# Tuning a nanobody against an MqsR family toxin

The target is a type II toxin-antitoxin system MqsR family toxin from Bacillales.

Target sequence: MSLSLQQQLLEFVKKDQVKKFLDRLRKLDVTFTFDREDESRNRDTMTKLGLMETKEVYDIIRILEYTDYSSGPEENTSPYAPKFFKDGEVWKFGKVVKGLVELEVYIKVCFKEHKGKGYTACISFHEPHSKINYPLK

Starting nanobody, numbered sequentially along its chain: QVQLQESGGGLVQPGGSLRLSCAASGSDLDFPYMGWYRQAPGKQRELVAAILSDGNTLYADSVKGRFTISRDNAKNTVYLQMNSLKPEDTAVYYCTALRTSNYRQYWGQGTQVTVSS

A model of the two together, with the target as the first chain:
Amino acid sequence: MSLSLQQQLLEFVKKDQVKKFLDRLRKLDVTFTFDREDESRNRDTMTKLGLMETKEVYDIIRILEYTDYSSGPEENTSPYAPKFFKDGEVWKFGKVVKGLVELEVYIKVCFKEHKGKGYTACISFHEPHSKINYPLK
Amino acid sequence: QVQLQESGGGLVQPGGSLRLSCAASGSDLDFPYMGWYRQAPGKQRELVAAILSDGNTLYADSVKGRFTISRDNAKNTVYLQMNSLKPEDTAVYYCTALRTSNYRQYWGQGTQVTVSS
Repeated sequence: MSLSLQQQLLEFVKKDQVKKFLDRLRKLDVTFTFDREDESRNRDTMTKLGLMETKEVYDIIRILEYTDYSSGPEENTSPYAPKFFKDGEVWKFGKVVKGLVELEVYIKVCFKEHKGKGYTACISFHEPHSKINYPLK
Repeated sequence: QVQLQESGGGLVQPGGSLRLSCAASGSDLDFPYMGWYRQAPGKQRELVAAILSDGNTLYADSVKGRFTISRDNAKNTVYLQMNSLKPEDTAVYYCTALRTSNYRQYWGQGTQVTVSS
């Protein structure tokens, strides 16, 4: 697929933005808290993959690459987000995770700066309802 | 804030050359890209060239092989070397930059390039 000059420029800018966000997550003065809700989809996905601890989900999120990007930053409208993250921003990713089985997983994280520190929570970690778009792949 | 100042425009004969410069000043001078747009009378502003933070360059087809964009990071300055100029290159040339910290677009006031015999 051929991209216009303007589209090539905009794609580069988004790639830069996503890379910088992911670099921030990896450097981890950011407190990373997986918000495990008792929603069956999140729990089912962890169980299918054989993930027993939130640290394992954290490790997967730390290795996201810009090619895993789907959308964001967006305003947080999730009913499942903790109150602390309601005024944060949402970033959405997809990743094929190889555990007990191999699954494409929809990943949604909230990010917020508070008193000079970054905070993040994973609020979705489940199989997608619809095809995940990867605009930077 | 970021200010962009263009220089180097002028009147030149067909086949001639000009070198445009754009110096960025202000705070947080880290840009995913800097570039040049141009606007001829009665036409829409069009992207001419961009230099990306990874060093890659983009050019409009109409200027490829004739124009070269380059960047001096120590001076926060981007250059547009324009060779083999044609009357169709006559336009106001605008420098632009996108700042990393806020992803805002900044524009210079423009510099006139006139190619006429």

All structures and binding changes here come from a model's predictions of each variant's interface, not from measurements.

## CDR3 beside target Q17

What happens when Y103V replaces an aromatic ring in the binder's CDR3 with a small, branched side chain? Predicted affinity hardly moves, and the starting design is kept. Y103 rests against target V13 and Q17 and hydrogen bonds to D16 and the backbone of Q17. Valine only grazes Q17, while binder T100 gains a hydrogen bond to target K20.

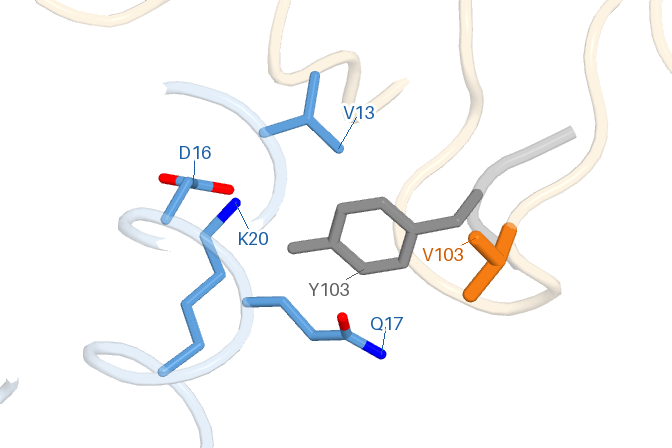
Y103V near target V13, D16, Q17 and K20, with the old side chain in gray, the new one in orange and target residues in blue. Dashes in these pictures mark polar contacts in a single prediction; the text follows the consensus of the predictions, so the two can differ.

Does the somewhat larger leucine of Y103L behave differently? It too scores about level with the starting design and is not kept. Leucine also just brushes target Q17, with no contact gained elsewhere. Together, these trials suggest that the tyrosine's contacts contribute little overall.

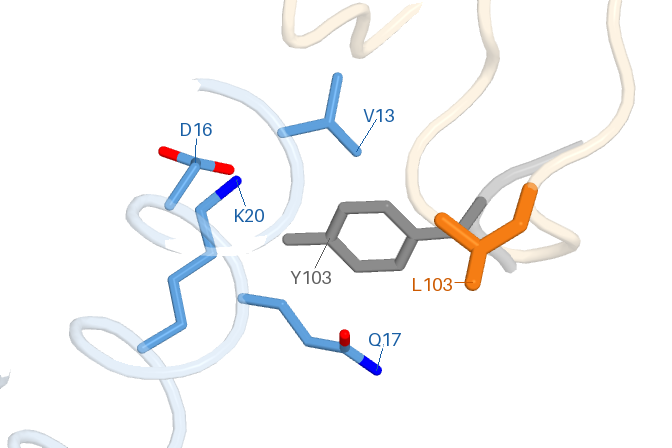
Y103L beside target V13, D16, Q17 and K20.

## CDR1 and CDR3 along the target helix

How does the same exchange fare in CDR1, as Y33L? Predicted affinity falls, so tyrosine stays. Y33 lies against target L9 and V13, a hydrophobic patch on the helix. The model cannot place the variant with confidence, so we can only infer that leucine covers this patch less well than a broad ring.

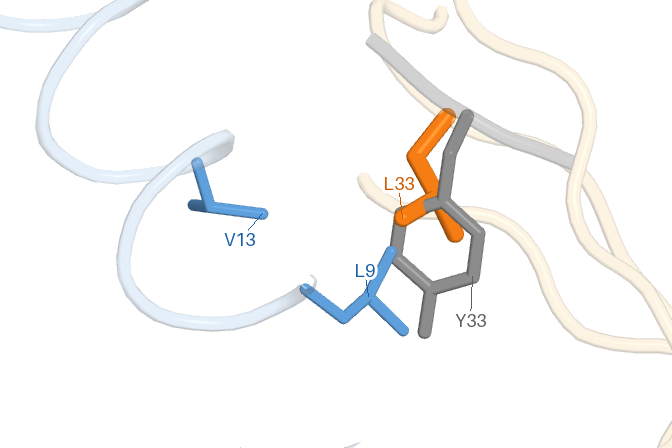
Y33L with target L9 and V13.

What if the position keeps a ring, through Y33H? This variant scores far below the starting design. Again there is no reliable pose to inspect. Histidine is smaller and more polar than tyrosine, which may make it a poor partner for target L9 and V13.

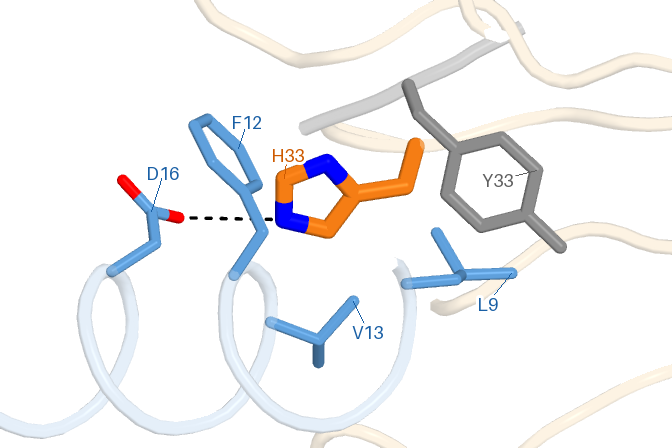
Y33H near target L9, F12, V13 and D16.

What comes of placing amides in both CDR1 and CDR3, with D30Q+P32N+T100N? Predicted affinity rises, making this the best design so far. Binder D30 only skims target K20, and Q30 makes no lasting contact. Where P32 leans on target D16, N32 hydrogen bonds to it and packs against F12 and V13. At position 100, packing against target K20 gives way to a hydrogen bond. Polar partners plausibly suit these charged target residues, but the substitutions arrive together, so none can take the credit alone.

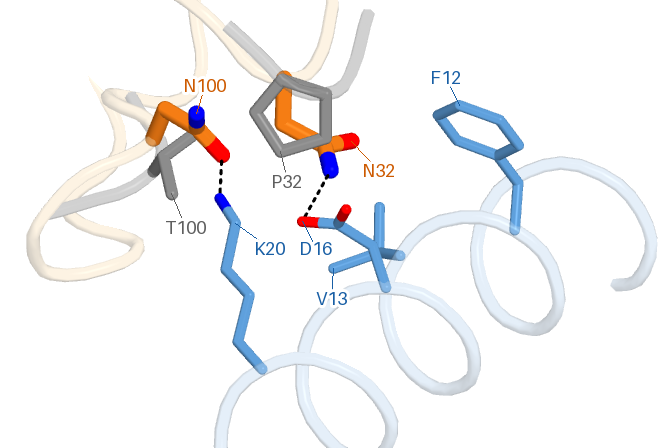
P32N+T100N with target F12, V13, D16 and K20.

Does it matter if N100I then makes the CDR3 position hydrophobic? The variant scores about the same as the best design so far, and N100 is retained. Isoleucine packs against target K20 in place of hydrogen bonding to it. Lysine has a hydrocarbon stem as well as a charged tip, which may let it accept either kind of neighbor.

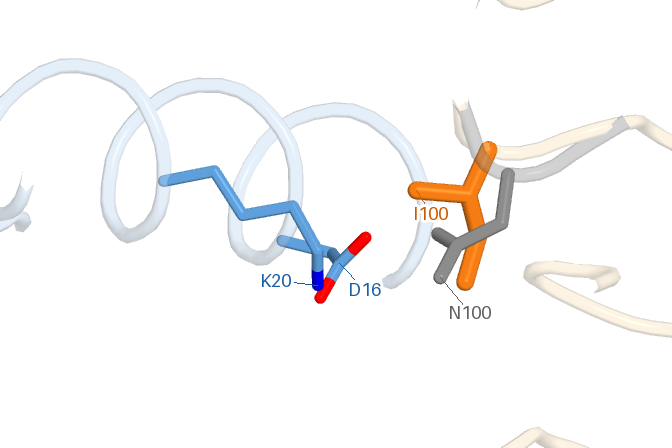
N100I beside target D16 and K20.

What does a positive charge do in CDR3, with Y103R? The variant scores above the best design so far and takes its place. Arginine gives up the tyrosine's hydrogen bonds and its contact with target V13, still lies against Q17, and reaches beyond the helix to touch P73 in a loop and form a salt bridge with E89 on a strand.

Nearby, binder S53 gains a hydrogen bond to target D16, N32 loses its packing against F12 and V13, and N100 switches from hydrogen bonding with K20 to packing against it. Since valine and leucine make little difference at 103, arginine's reach and charge are the likely advantage, though these other shifts may contribute.

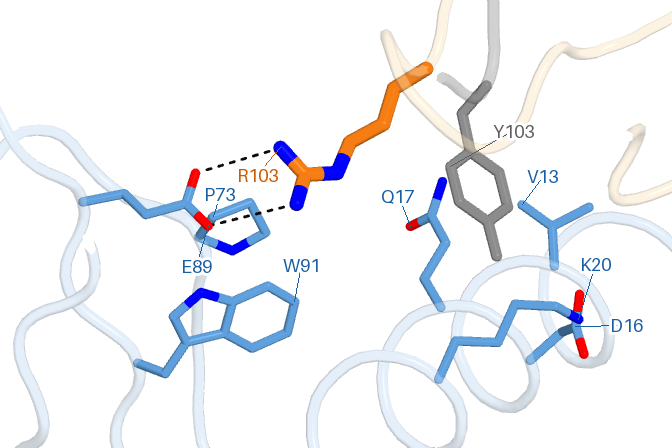
Y103R among target V13, D16, Q17, K20, P73, E89 and W91.

## CDR2 and the helix from L5 to D16

How does the design respond to a larger polar residue in CDR2, through S53N? Predicted affinity falls sharply, and serine is kept. Both side chains hydrogen bond to target D16, but in the variant, binder N100 loses its packing against K20 and R103 its packing against Q17. The extra bulk may nudge CDR3 away from the helix, so preserving a local bond need not preserve the wider interface.

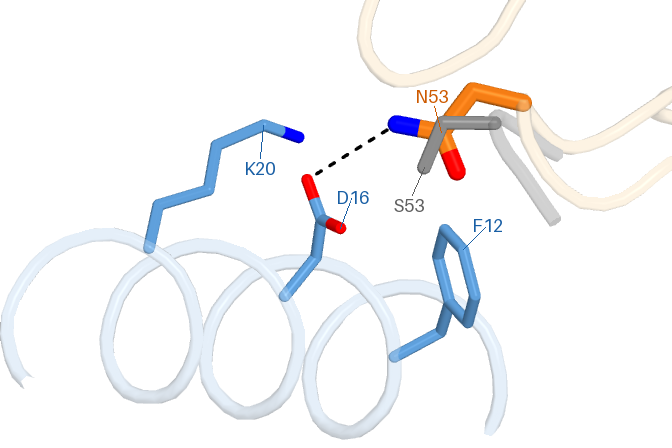
S53N with target F12, D16 and K20.

And what of Y59L, at the far end of CDR2? Predicted affinity rises, and the substitution joins the best design so far. Tyrosine and leucine alike make only glancing contact with target L5, so the contacts do not explain the gain.

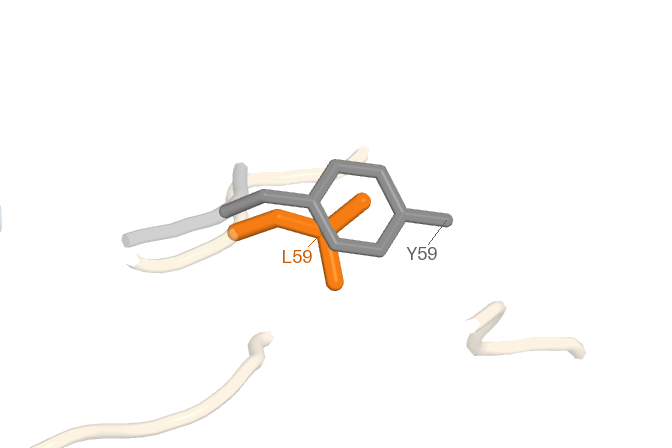
Y59L, with no target residue near enough to be drawn.

What follows when L52D+L58D+L59F puts two acids and a ring into CDR2? The variant scores far below the best design so far and is dropped. Beforehand, binder L52 sits against target F12, L58 covers L5, Q8 and L9, and L59 scarcely reaches L5. Afterward, the model finds no dependable arrangement for the complex. Burying charges against this largely hydrophobic surface is probably costly, although the trial cannot separate the three substitutions.

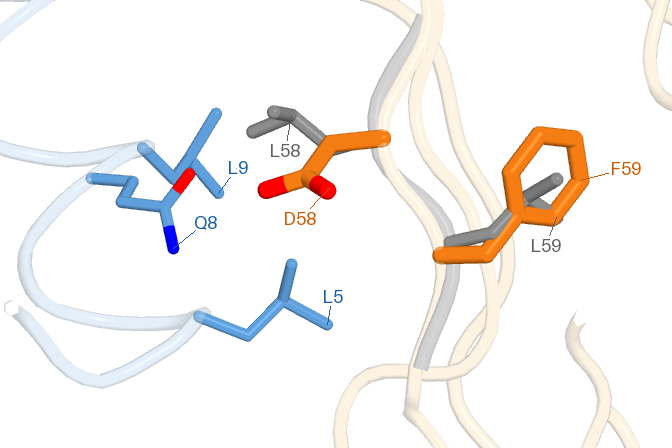
L58D+L59F near target L5, Q8 and L9, with the variant overlaid on the earlier design's pose.

What about changing position 52 alone, with the uncharged L52T? Predicted affinity falls steeply, so leucine remains. Threonine still touches target F12, and the contacts alone do not account for so large a drop. A reasonable inference is that the shorter, more polar side chain covers the phenyl ring less effectively.

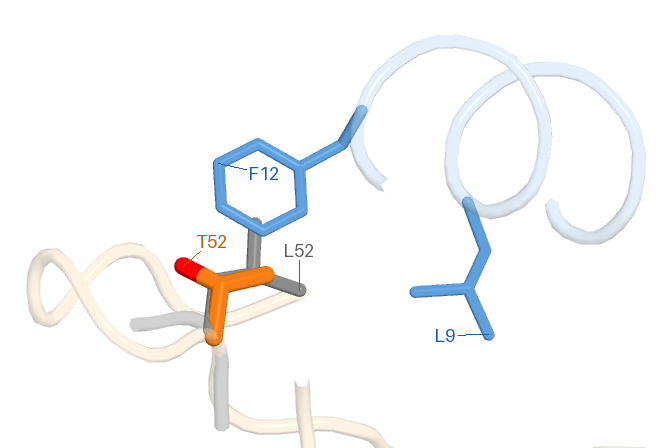
L52T beside target L9 and F12.

## Around target D16, K20 and E89

How does an aromatic residue fare in CDR1, with N32Y? It scores far below the best design so far. N32 hydrogen bonds to target D16, whereas the variant's placement is too uncertain to assign contacts. Tyrosine may simply be too large for a site that accommodates proline or asparagine.

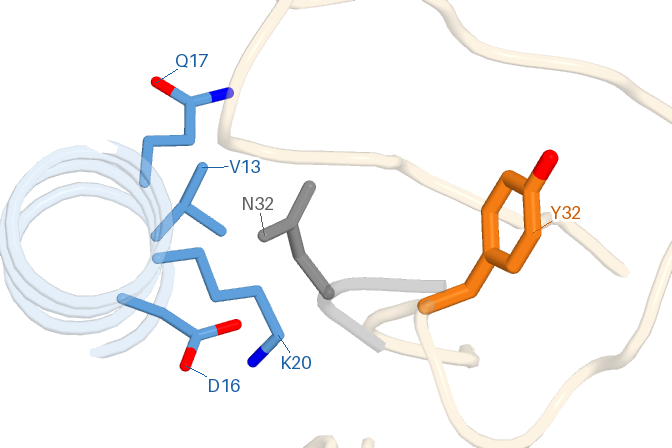
N32Y near target V13, D16, Q17 and K20, with the variant superimposed on the earlier design's pose.

What if R103D reverses the charge in CDR3? Predicted affinity falls a long way. The salt bridge to target E89 and the packing against Q17 and P73 disappear, and aspartate finds no stable partner. Binder S53 also loses hydrogen bonds to target D16 and K20, and N100 no longer packs against K20.

New contacts, from binder N32 to target F12 and V13 and from S101 to Q17, do not make up the difference. Aspartate seems both too short and of unsuitable charge to engage E89.

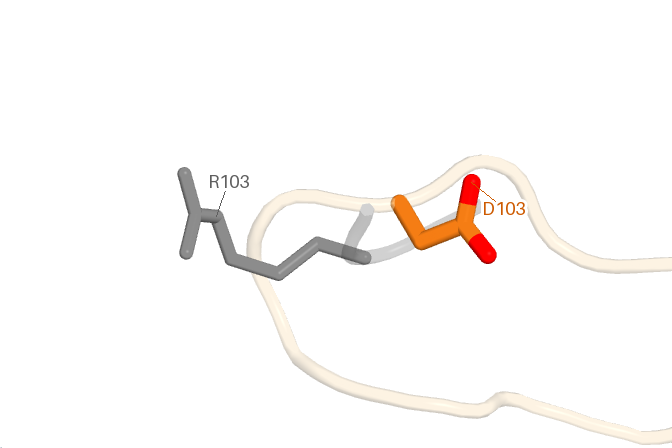
R103D, with the old binder overlaid on the new pose and no target residue close enough to show.

Can histidine stand in for arginine, as R103H? This also scores far below the best design so far, so R103 stays. Histidine keeps the contact with target Q17, and binder N32 regains V13, but P73 and the E89 salt bridge are lost. Histidine is shorter and mostly uncharged at neutral pH, which supports the idea that this position rewards a long, positive side chain.

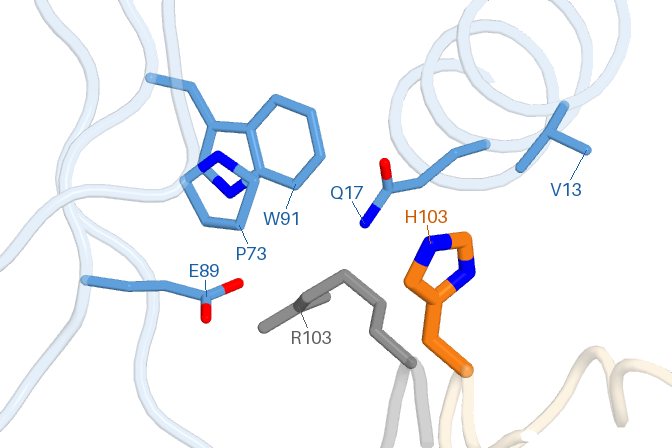
R103H with target V13, Q17, P73, E89 and W91.

What does an acid do earlier in CDR3, with N100E? Predicted affinity is essentially unchanged, and asparagine is kept. Glutamate preserves the packing against target K20 and adds a salt bridge to it, but also comes close to the negatively charged D16. Attraction and repulsion may roughly cancel.

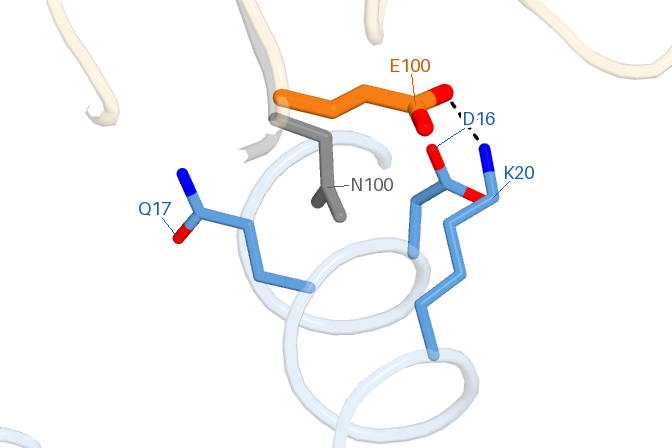
N100E beside target D16, Q17 and K20.

How does a basic residue fare in CDR2, with S53R? Predicted affinity falls heavily, and the substitution is discarded. In the best design so far, serine hydrogen bonds to both target D16 and K20. Arginine forms a salt bridge with D16 but brings its positive charge near K20, and binder R103 loses contact with target P73. Because neutral asparagine also does badly here, size is the likelier shared cause, with repulsion perhaps adding to it.

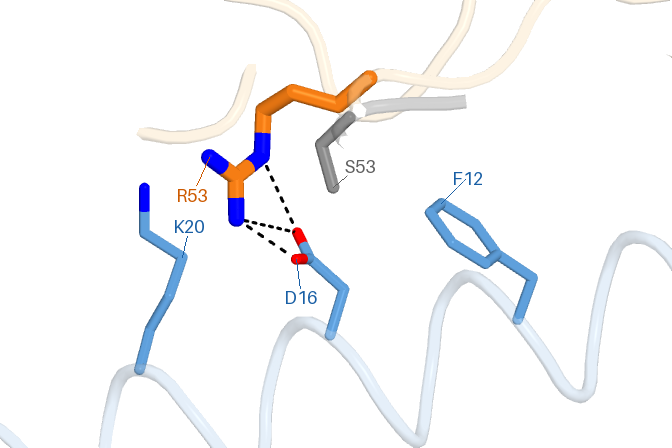
S53R with target F12, D16 and K20.

## The whole interface

The best design overall carries D30Q+P32N+Y59L+T100N+Y103R. It scores far above the starting nanobody, and its interface is predicted with confidence.

Final sequence: QVQLQESGGGLVQPGGSLRLSCAASGSDLQFNYMGWYRQAPGKQRELVAAILSDGNTLLADSVKGRFTISRDNAKNTVYLQMNSLKPEDTAVYYCTALRNSNRRQYWGQGTQVTVSS

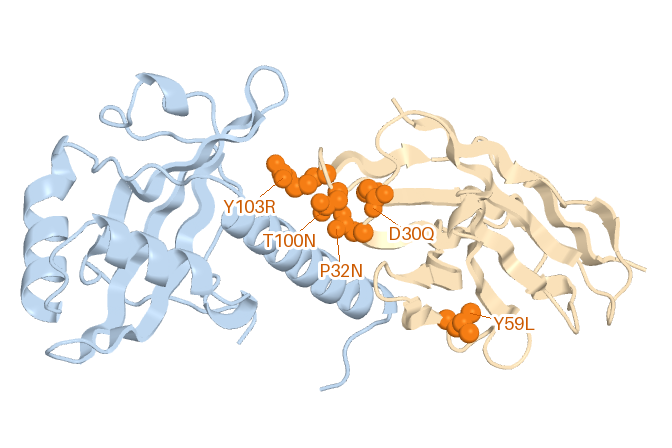
The final complex, with the target in pale blue, the binder in pale orange and side chains that differ from the start as orange spheres.

So what does this target want from a binder? The predictions favor broad hydrophobic cover for its helix: binder Y33 against L9 and V13, L52 against F12, and L58 across L5, Q8 and L9. Binder L47, D54 and L98 add packing and Y37 hydrogen bonds to target Q6, though no trial tests these four. Leucine is preferred to tyrosine at binder position 59, for reasons the contacts leave open.

Around target D16 and K20, the predictions favor compact, neutral hydrogen bonders, namely S53 and, less certainly, N32. Position 100 is tolerant, accepting asparagine, isoleucine or glutamate about equally. Position 103 does best with arginine, which reaches target P73 and E89.

The changes to avoid, on these predictions, are smaller or more polar residues at 33 and 52, acids facing the hydrophobic patch, bulky residues at 32 and 53, and the loss of the long positive side chain at 103. A salt bridge to target D16 or K20 brings no predicted gain in these trials, perhaps because a charge that attracts one also repels the other.